# Nanobody substitutions against a Pseudomonas Rap1a domain protein

The target is a Rap1a immunity protein domain-containing protein from Pseudomonas.

Target sequence: MASAANYATCLLDKLPGVENQAATTAAVVMCEADYPGGMAKVPQGDSRGVFASYRSGSECTLEKSRDTRFVRAVQLISSACHRLYDQPQPPTRKPDLFDEFNIKP

Starting nanobody, numbered sequentially: EVQLVESGGGLVQAGGSLRLSCAASGSISSIDFMGWYRQAPGKQRVVVASIRSGRPPKYSNSVKGRFTISRDNAKNTVYLQMNSLKPEDTAVYYCWLIGLDYELYWGQGTQVTVSS

Predicted complex (target, then binder):
């Protein structure tokens, strides 16, 4: 089943190719405004299926970040890709791999 | 250079209303996206409402039906009408806008305090 547009698909639409923090922040603000609730409203694995564009979050990340040199934008692309394309799994201990996107000032 | 000036915040009793304004001034020729965030003490900022050229306004679920965003293009001003206010609406409210070249501008914030 193809996914409906959501916060994660919005990030994957706007972030590839951005080169700096200002553009990255603007993309995030636009996506948060268009999809209130952000990533929490995106079901894990929402884009998986027979017609999926990618088989995994890792494949999605590789393809979507091909031309993106700004690390923070790549991290956000990866977060969106893994949310959309990795299969749901039972709860496990989770490293703090993506907490750095939410670092306090 | 673009400047955003917020006004209309204050202290209000639960169930009351406030109207926030945010006027954009300076050399911006086209505004694509305008909106409001809020941030309560110790919490992350969250989207409240937004308005984009050619599209209906969007609202977070927590404010839908109670808040209304609107814009006056002649004055480059965005408004947030806040009705049926609750103590959980207490926060600093920030306006923002994004121009056509993805330039993001922020206001300095206006405090809204809703007492029970």
């Amino acid at each position: 089943m193809a996914s409906a547009a959501n916060y994660a698909t919005c990030l994957l639409d706007k972030l590839p190719g951005v080169e700096n923090q200002a553009a990255t922040t603007a993309a995030v603000v636009m996506c948060e405004a268009d999809y209130p609730g952000g990533m929490a409203k995106v079901p894990q694995g929402d884009s998986r299926g027979v017609f999926a564009s990618y088989r995994s979050g890792s494949e999605c990340t590789l393809e979507k970040s091909r031309d993106t040199r700004f690390v923070r934008a790549v991290q956000l692309i990866s977060s969106a890709c893994h949310r959309l394309y990795d299969q749901p799994q039972p709860p496990t201990r989770k490293p703090d791999l993506f907490d750095e996107f939410n670092i306090k000032p | 250079e673009v400047q955003l000036v917020e006004s209309g915040g204050g202290l209000v009793q639960a169930g009351g209303s406030l109207r926030l304004s945010c006027a954009a001034s300076g050399s911006i020729s086209s505004i694509d996206f305008m909106g409001w965030y809020r941030q309560a003490p110790g919490k992350q900022r969250v989207v409240v409402a937004s308005i984009r050229s050619g599209r209906p306004p969007k609202y977070s679920n927590s404010v839908k039906g109670r808040f209304t965003i609107s814009r006056d293009n002649a004055k480059n001003t965005v408004y947030l009408q806040m009705n049926s206010l609750k103590p959980e609406d207490t926060a600093v409210y920030y306006c923002w806008l994004i121009g056509l070249d993805y330039e993001l501008y922020w206001g300095q914030g206006t405090q809204v305090t809703v007492s029970s």

All structures and binding outcomes here are computed predictions rather than experimental measurements.

## Round 1: R52L+Y59R+I98R

R52L+Y59R+I98R underperforms the starting nanobody in silico. In CDR2, R52 forms a salt bridge with target D34 and Y59 grazes target P36, while CDR3's I98 rests against target V29 and M30. The variant has no reliable pose, but losing the bridge and putting charge on a hydrophobic patch are plausible costs.

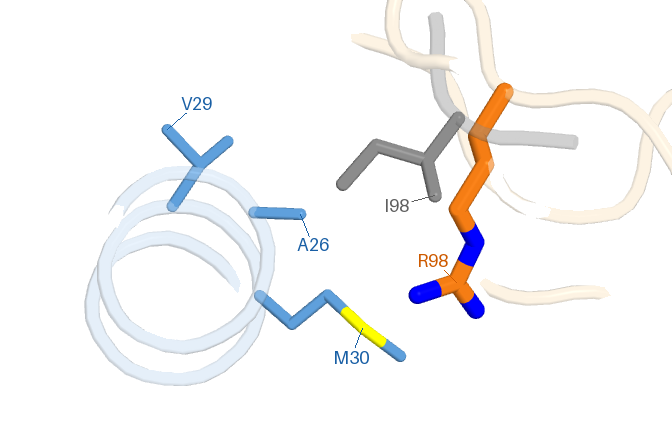
I98R overlaid on the starting pose, with the old side chain gray, the new one orange and target A26, V29 and M30 blue. Here and below, any dashes link polar atoms that lie close in one sampled model; the discussion ignores those that don't recur across predictions.

## Round 2: S50L+K58D+I98V

With S50L+K58D+I98V, the nanobody is predicted to bind worse than the start. Its CDR2 residues S50 and K58 hydrogen-bond to the backbone of target A33 and D34, respectively. The new contacts are uncertain, but leucine lacks serine's hydroxyl, aspartate may repel target D34, and valine offers less packing surface.

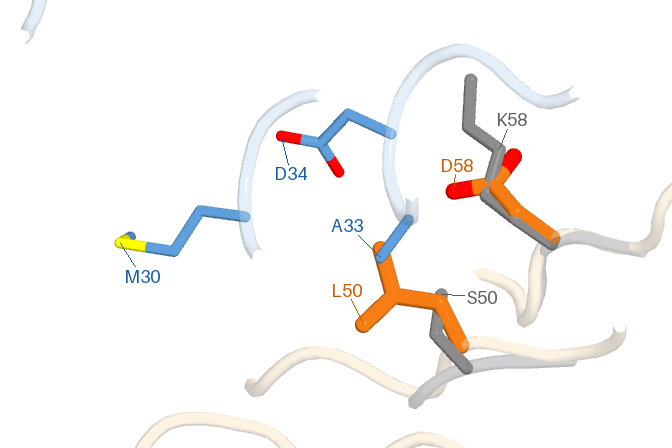
K58D and S50L on the starting pose, near target M30, A33 and D34.

## Round 3: F33Y+I98K+D101Q

The modelled interface deteriorates when the start receives F33Y+I98K+D101Q. CDR1's F33 lies against target M30, A33 and D34, whereas binder D101 has no stable contact. Lysine beside target V29 and M30 is one suspect, though the model cannot place this variant confidently.

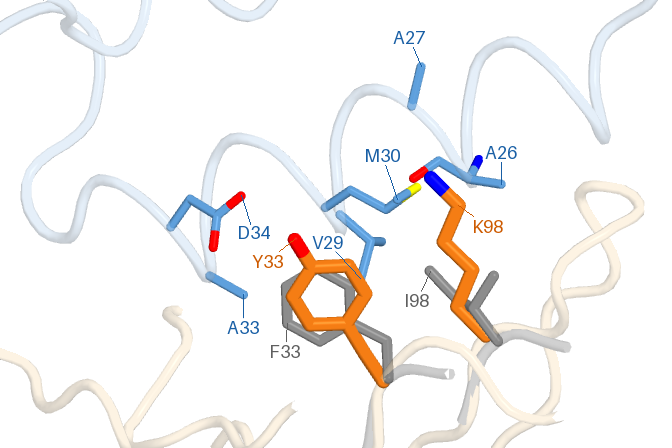
F33Y and I98K on the starting pose, near target V29, M30, A33 and D34.

## Round 4: F33N+R55Y+L104I

By the model, F33N+R55Y+L104I is less likely to bind than the start. Binder R55 makes no lasting contact, but CDR3's L104 sits on target T25, A26 and V29. No dependable pose emerges; isoleucine's different branching or the loss of the binder's F33 ring could loosen the packing.

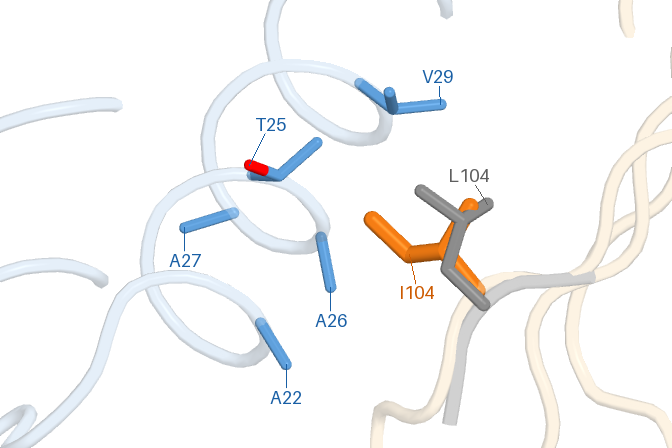
L104I on the starting pose, beside target T25, A26 and V29.

## Round 5: D32N+R52Y+Y59L

D32N+R52Y+Y59L weakens the modelled interaction relative to the start. Binder D32 has no consistent partner and Y59 only a marginal one, so losing the R52 salt bridge to target D34 is the simplest guess, with the variant's placement unresolved.

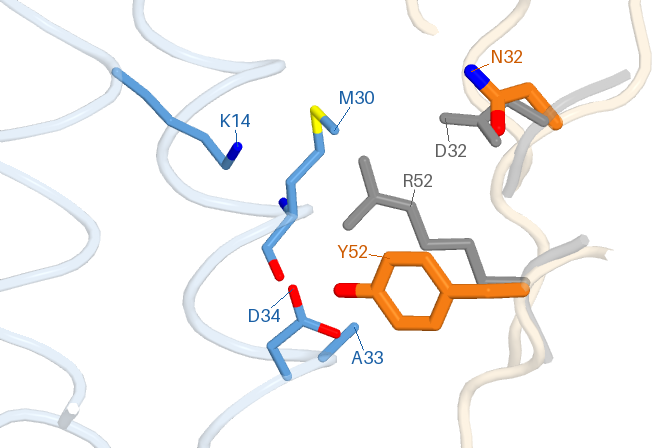
R52Y and D32N on the starting pose, with target K14, M30, A33 and D34.

## Round 6: D32L+S50W+W96Y

Compared with the start, D32L+S50W+W96Y is predicted to bind worse. W96 in CDR3 covers target V29 and A33. Tyrosine may cover them less fully, and tryptophan may crowd the target backbone where binder S50 bonds, though no trustworthy pose confirms either idea.

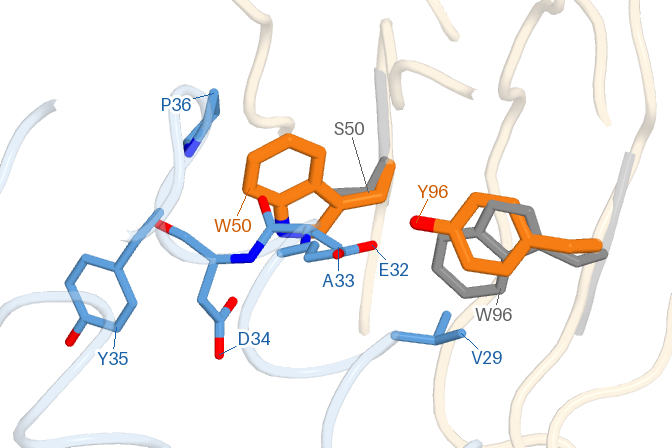
S50W and W96Y on the starting pose, around target V29, E32, A33 and D34.

## Round 7: S50I+Y102W

In silico, S50I+Y102W underperforms the start. Isoleucine's side chain cannot keep serine's hydrogen bond to target A33, and tryptophan enlarges a CDR3 ring that leans on target M30. Without a clear pose, either could be responsible.

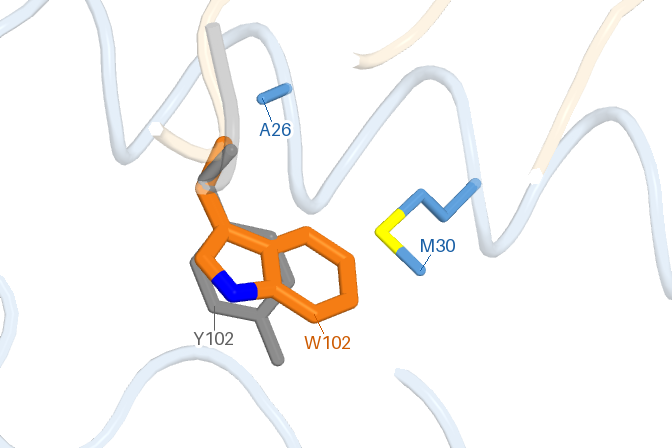
Y102W on the starting pose, beside target A26 and M30.

## Round 8: S50N+K58L

The modelled interaction gets weaker with S50N+K58L than in the start. Asparagine can still donate a hydrogen bond, but leucine cannot replace lysine's bond to the target D34 backbone. That points tentatively to K58L, although the new geometry is unsettled.

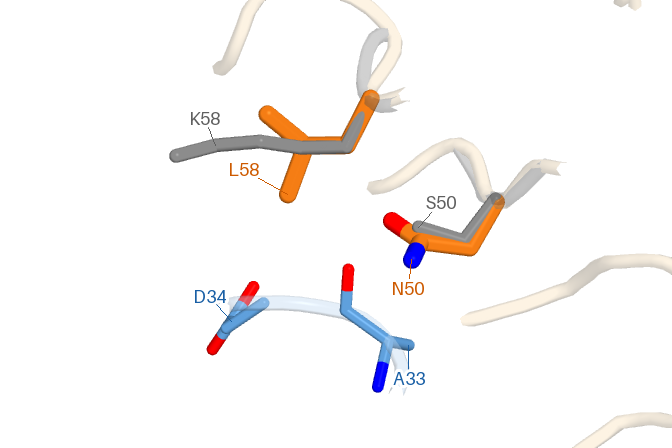
K58L and S50N on the starting pose, next to target A33 and D34.

## Round 9: F33Y+I98K+L100F

F33Y+I98K+L100F is less likely to bind, by the model, so the start remains the best design so far. Binder L100 has no persistent contact, and the variant's pose is uncertain. As in round 3, charge against target V29 and M30 may be costly, but both rounds also share F33Y.

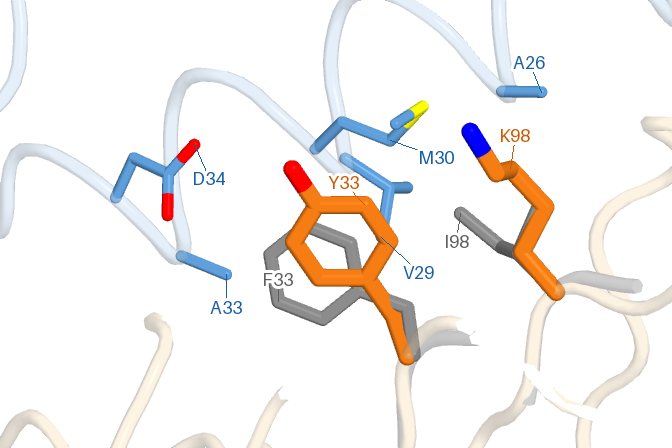
F33Y and I98K on the starting pose, with target A26, V29, M30, A33 and D34.

## Round 10: F33Y+Y59R+Y102V

F33Y+Y59R+Y102V outperforms the start in silico, and all three substitutions carry forward. Binder Y33 keeps the ring's packing against target M30, A33 and D34 and adds a hydrogen bond to D34. R59, like the tyrosine it replaces, only brushes target P36. V102 gives up packing against target M30 for glancing contact with it and target A26, and framework V47 loses its packing against target E32.

The added hydrogen bond is the likeliest benefit, though it is not isolated. This also shifts suspicion toward I98K in rounds 3 and 9.

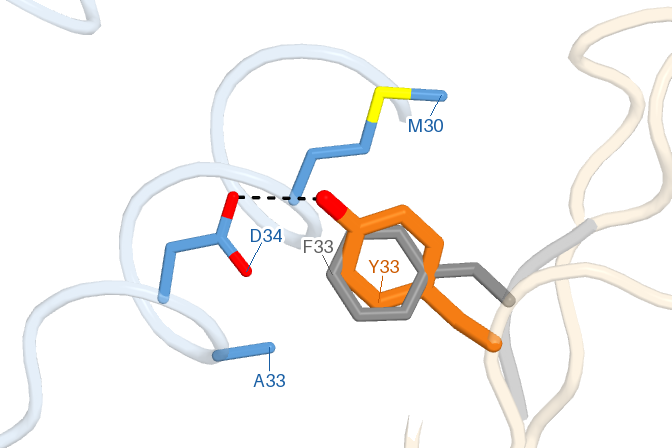
F33Y with target M30, A33 and D34.

## Round 11: S50Y+R59K+L104P

S50Y+R59K+L104P is predicted to bind far worse than the round 10 design. The model finds no convincing pose. R59K is a conservative change at the periphery, so likelier causes are tyrosine crowding target A33, or proline distorting CDR3 and sacrificing leucine's contacts with target T25, A26 and V29.

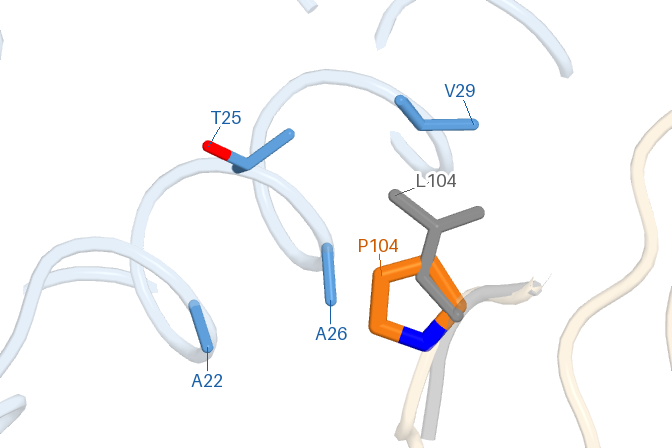
L104P on the round 10 pose, near target A22, T25, A26 and V29.

## Round 12: Y33E+K58R+I98W

With Y33E+K58R+I98W, the modelled interface deteriorates sharply from the best design so far. Glutamate replaces a ring with negative charge near target D34, and tryptophan may be too bulky for target V29 and M30. Arginine may not reproduce lysine's backbone bond or its current packing against target P36. These remain inferences without a reliable pose.

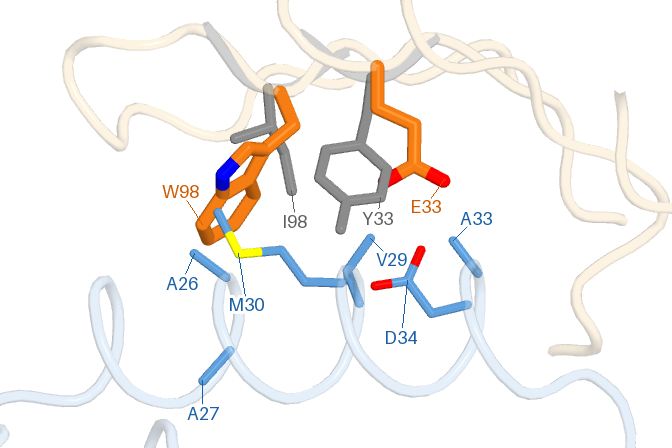
I98W and Y33E on the round 10 pose, near target V29, M30, A33 and D34.

## Round 13: Y33A+S50K+V102N

Y33A+S50K+V102N greatly underperforms the best design so far in silico. Alanine removes both the ring and its hydrogen bond to target D34, while lysine puts a long, charged chain beside target A33. Both probably matter more than binder V102's light contacts, though the new arrangement is unknown.

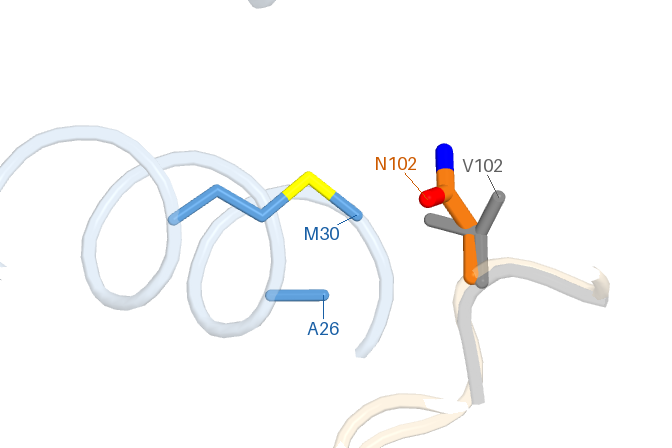
V102N on the round 10 pose, beside target A26 and M30.

## Round 14: Y33L+K58L

Y33L+K58L makes the modelled interaction much weaker than in the best design so far. Both replaced residues hydrogen-bond to target D34, which leucine side chains cannot do. That double loss could explain why the model settles on no clear placement.

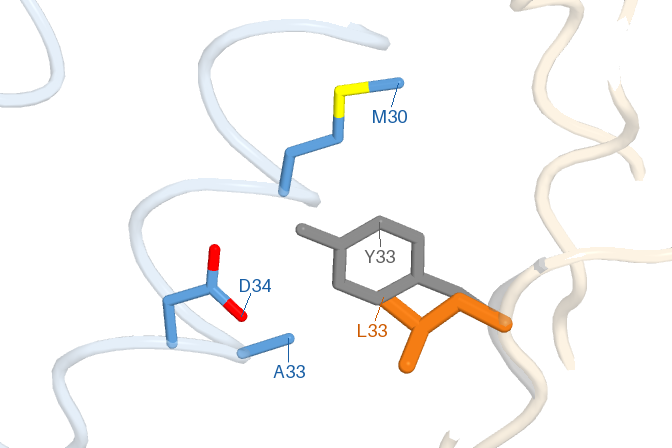
Y33L on the round 10 pose, with target M30, A33 and D34.

## Round 15: Y33R+I98V

The model rates Y33R+I98V far less likely to bind than the best design so far. Arginine could in principle pair with target D34, but no credible pose shows this. Losing aromatic packing while trimming the side chain on target V29 and M30 may outweigh any attraction.

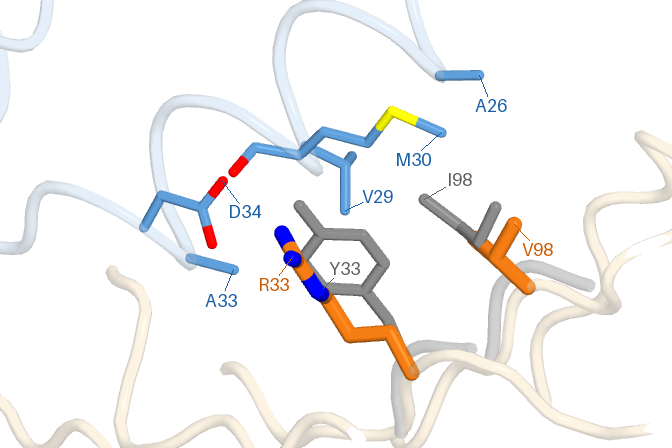
Y33R and I98V on the round 10 pose, near target V29, M30, A33 and D34.

## Round 16: S50N+G99T

With S50N+G99T, the modelled interface improves over the round 10 design, and both substitutions are kept. Binder N50 preserves the hydrogen bond to the target A33 backbone and adds packing against that residue. Framework V47 regains its contact with target E32.

Binder position 99 has no stable contact before or after, although threonine might influence the shape of CDR3, so neither substitution earns sole credit. The result fits K58L being the liability in round 8.

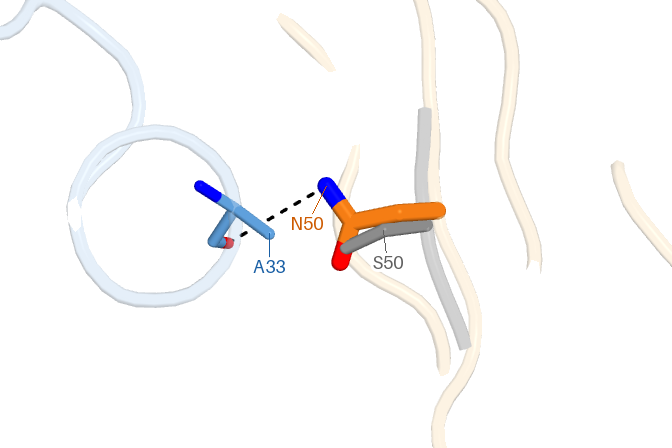
S50N beside target A33.

## The final design and what this target wants

The overall best design carries F33Y+S50N+Y59R+G99T+Y102V. It is predicted to bind far better than the start, with moderate confidence in the modelled interface.

Final sequence: EVQLVESGGGLVQAGGSLRLSCAASGSISSIDYMGWYRQAPGKQRVVVANIRSGRPPKRSNSVKGRFTISRDNAKNTVYLQMNSLKPEDTAVYYCWLITLDVELYWGQGTQVTVSS

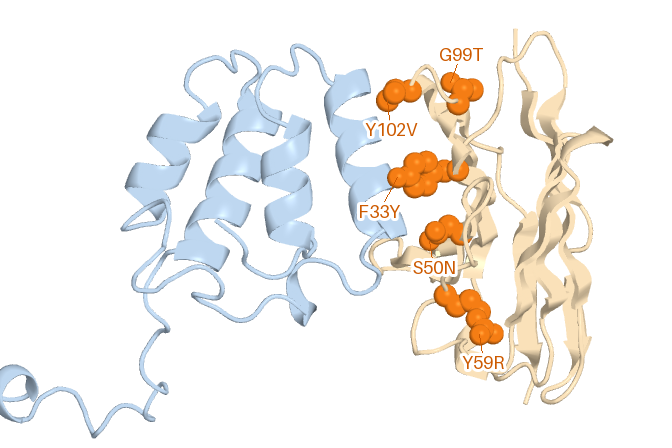
The final complex, with the target pale blue, the binder pale orange and side chains that differ from the start as orange spheres.

The predictions favor hydrophobic coverage of the target's helical surface at T25, A26, V29, M30 and A33. Binder W96, I98, L104 and W106 supply it, all converging on target V29, while framework Y37 and V47 engage target E32.

They also favor polar partners around target A33 and D34. On the binder, that means tyrosine at 33 for packing plus a hydrogen bond, a compact donor such as asparagine or serine at 50, R52 for the salt bridge and K58 for a backbone hydrogen bond.

Variants fare worse in the model when they include a non-aromatic residue at binder position 33, a bulky or nonpolar one at 50, charge or altered size at 98, or replacements for R52, K58, W96 or L104. Every round combines substitutions, so these are patterns to avoid rather than proven effects of single residues.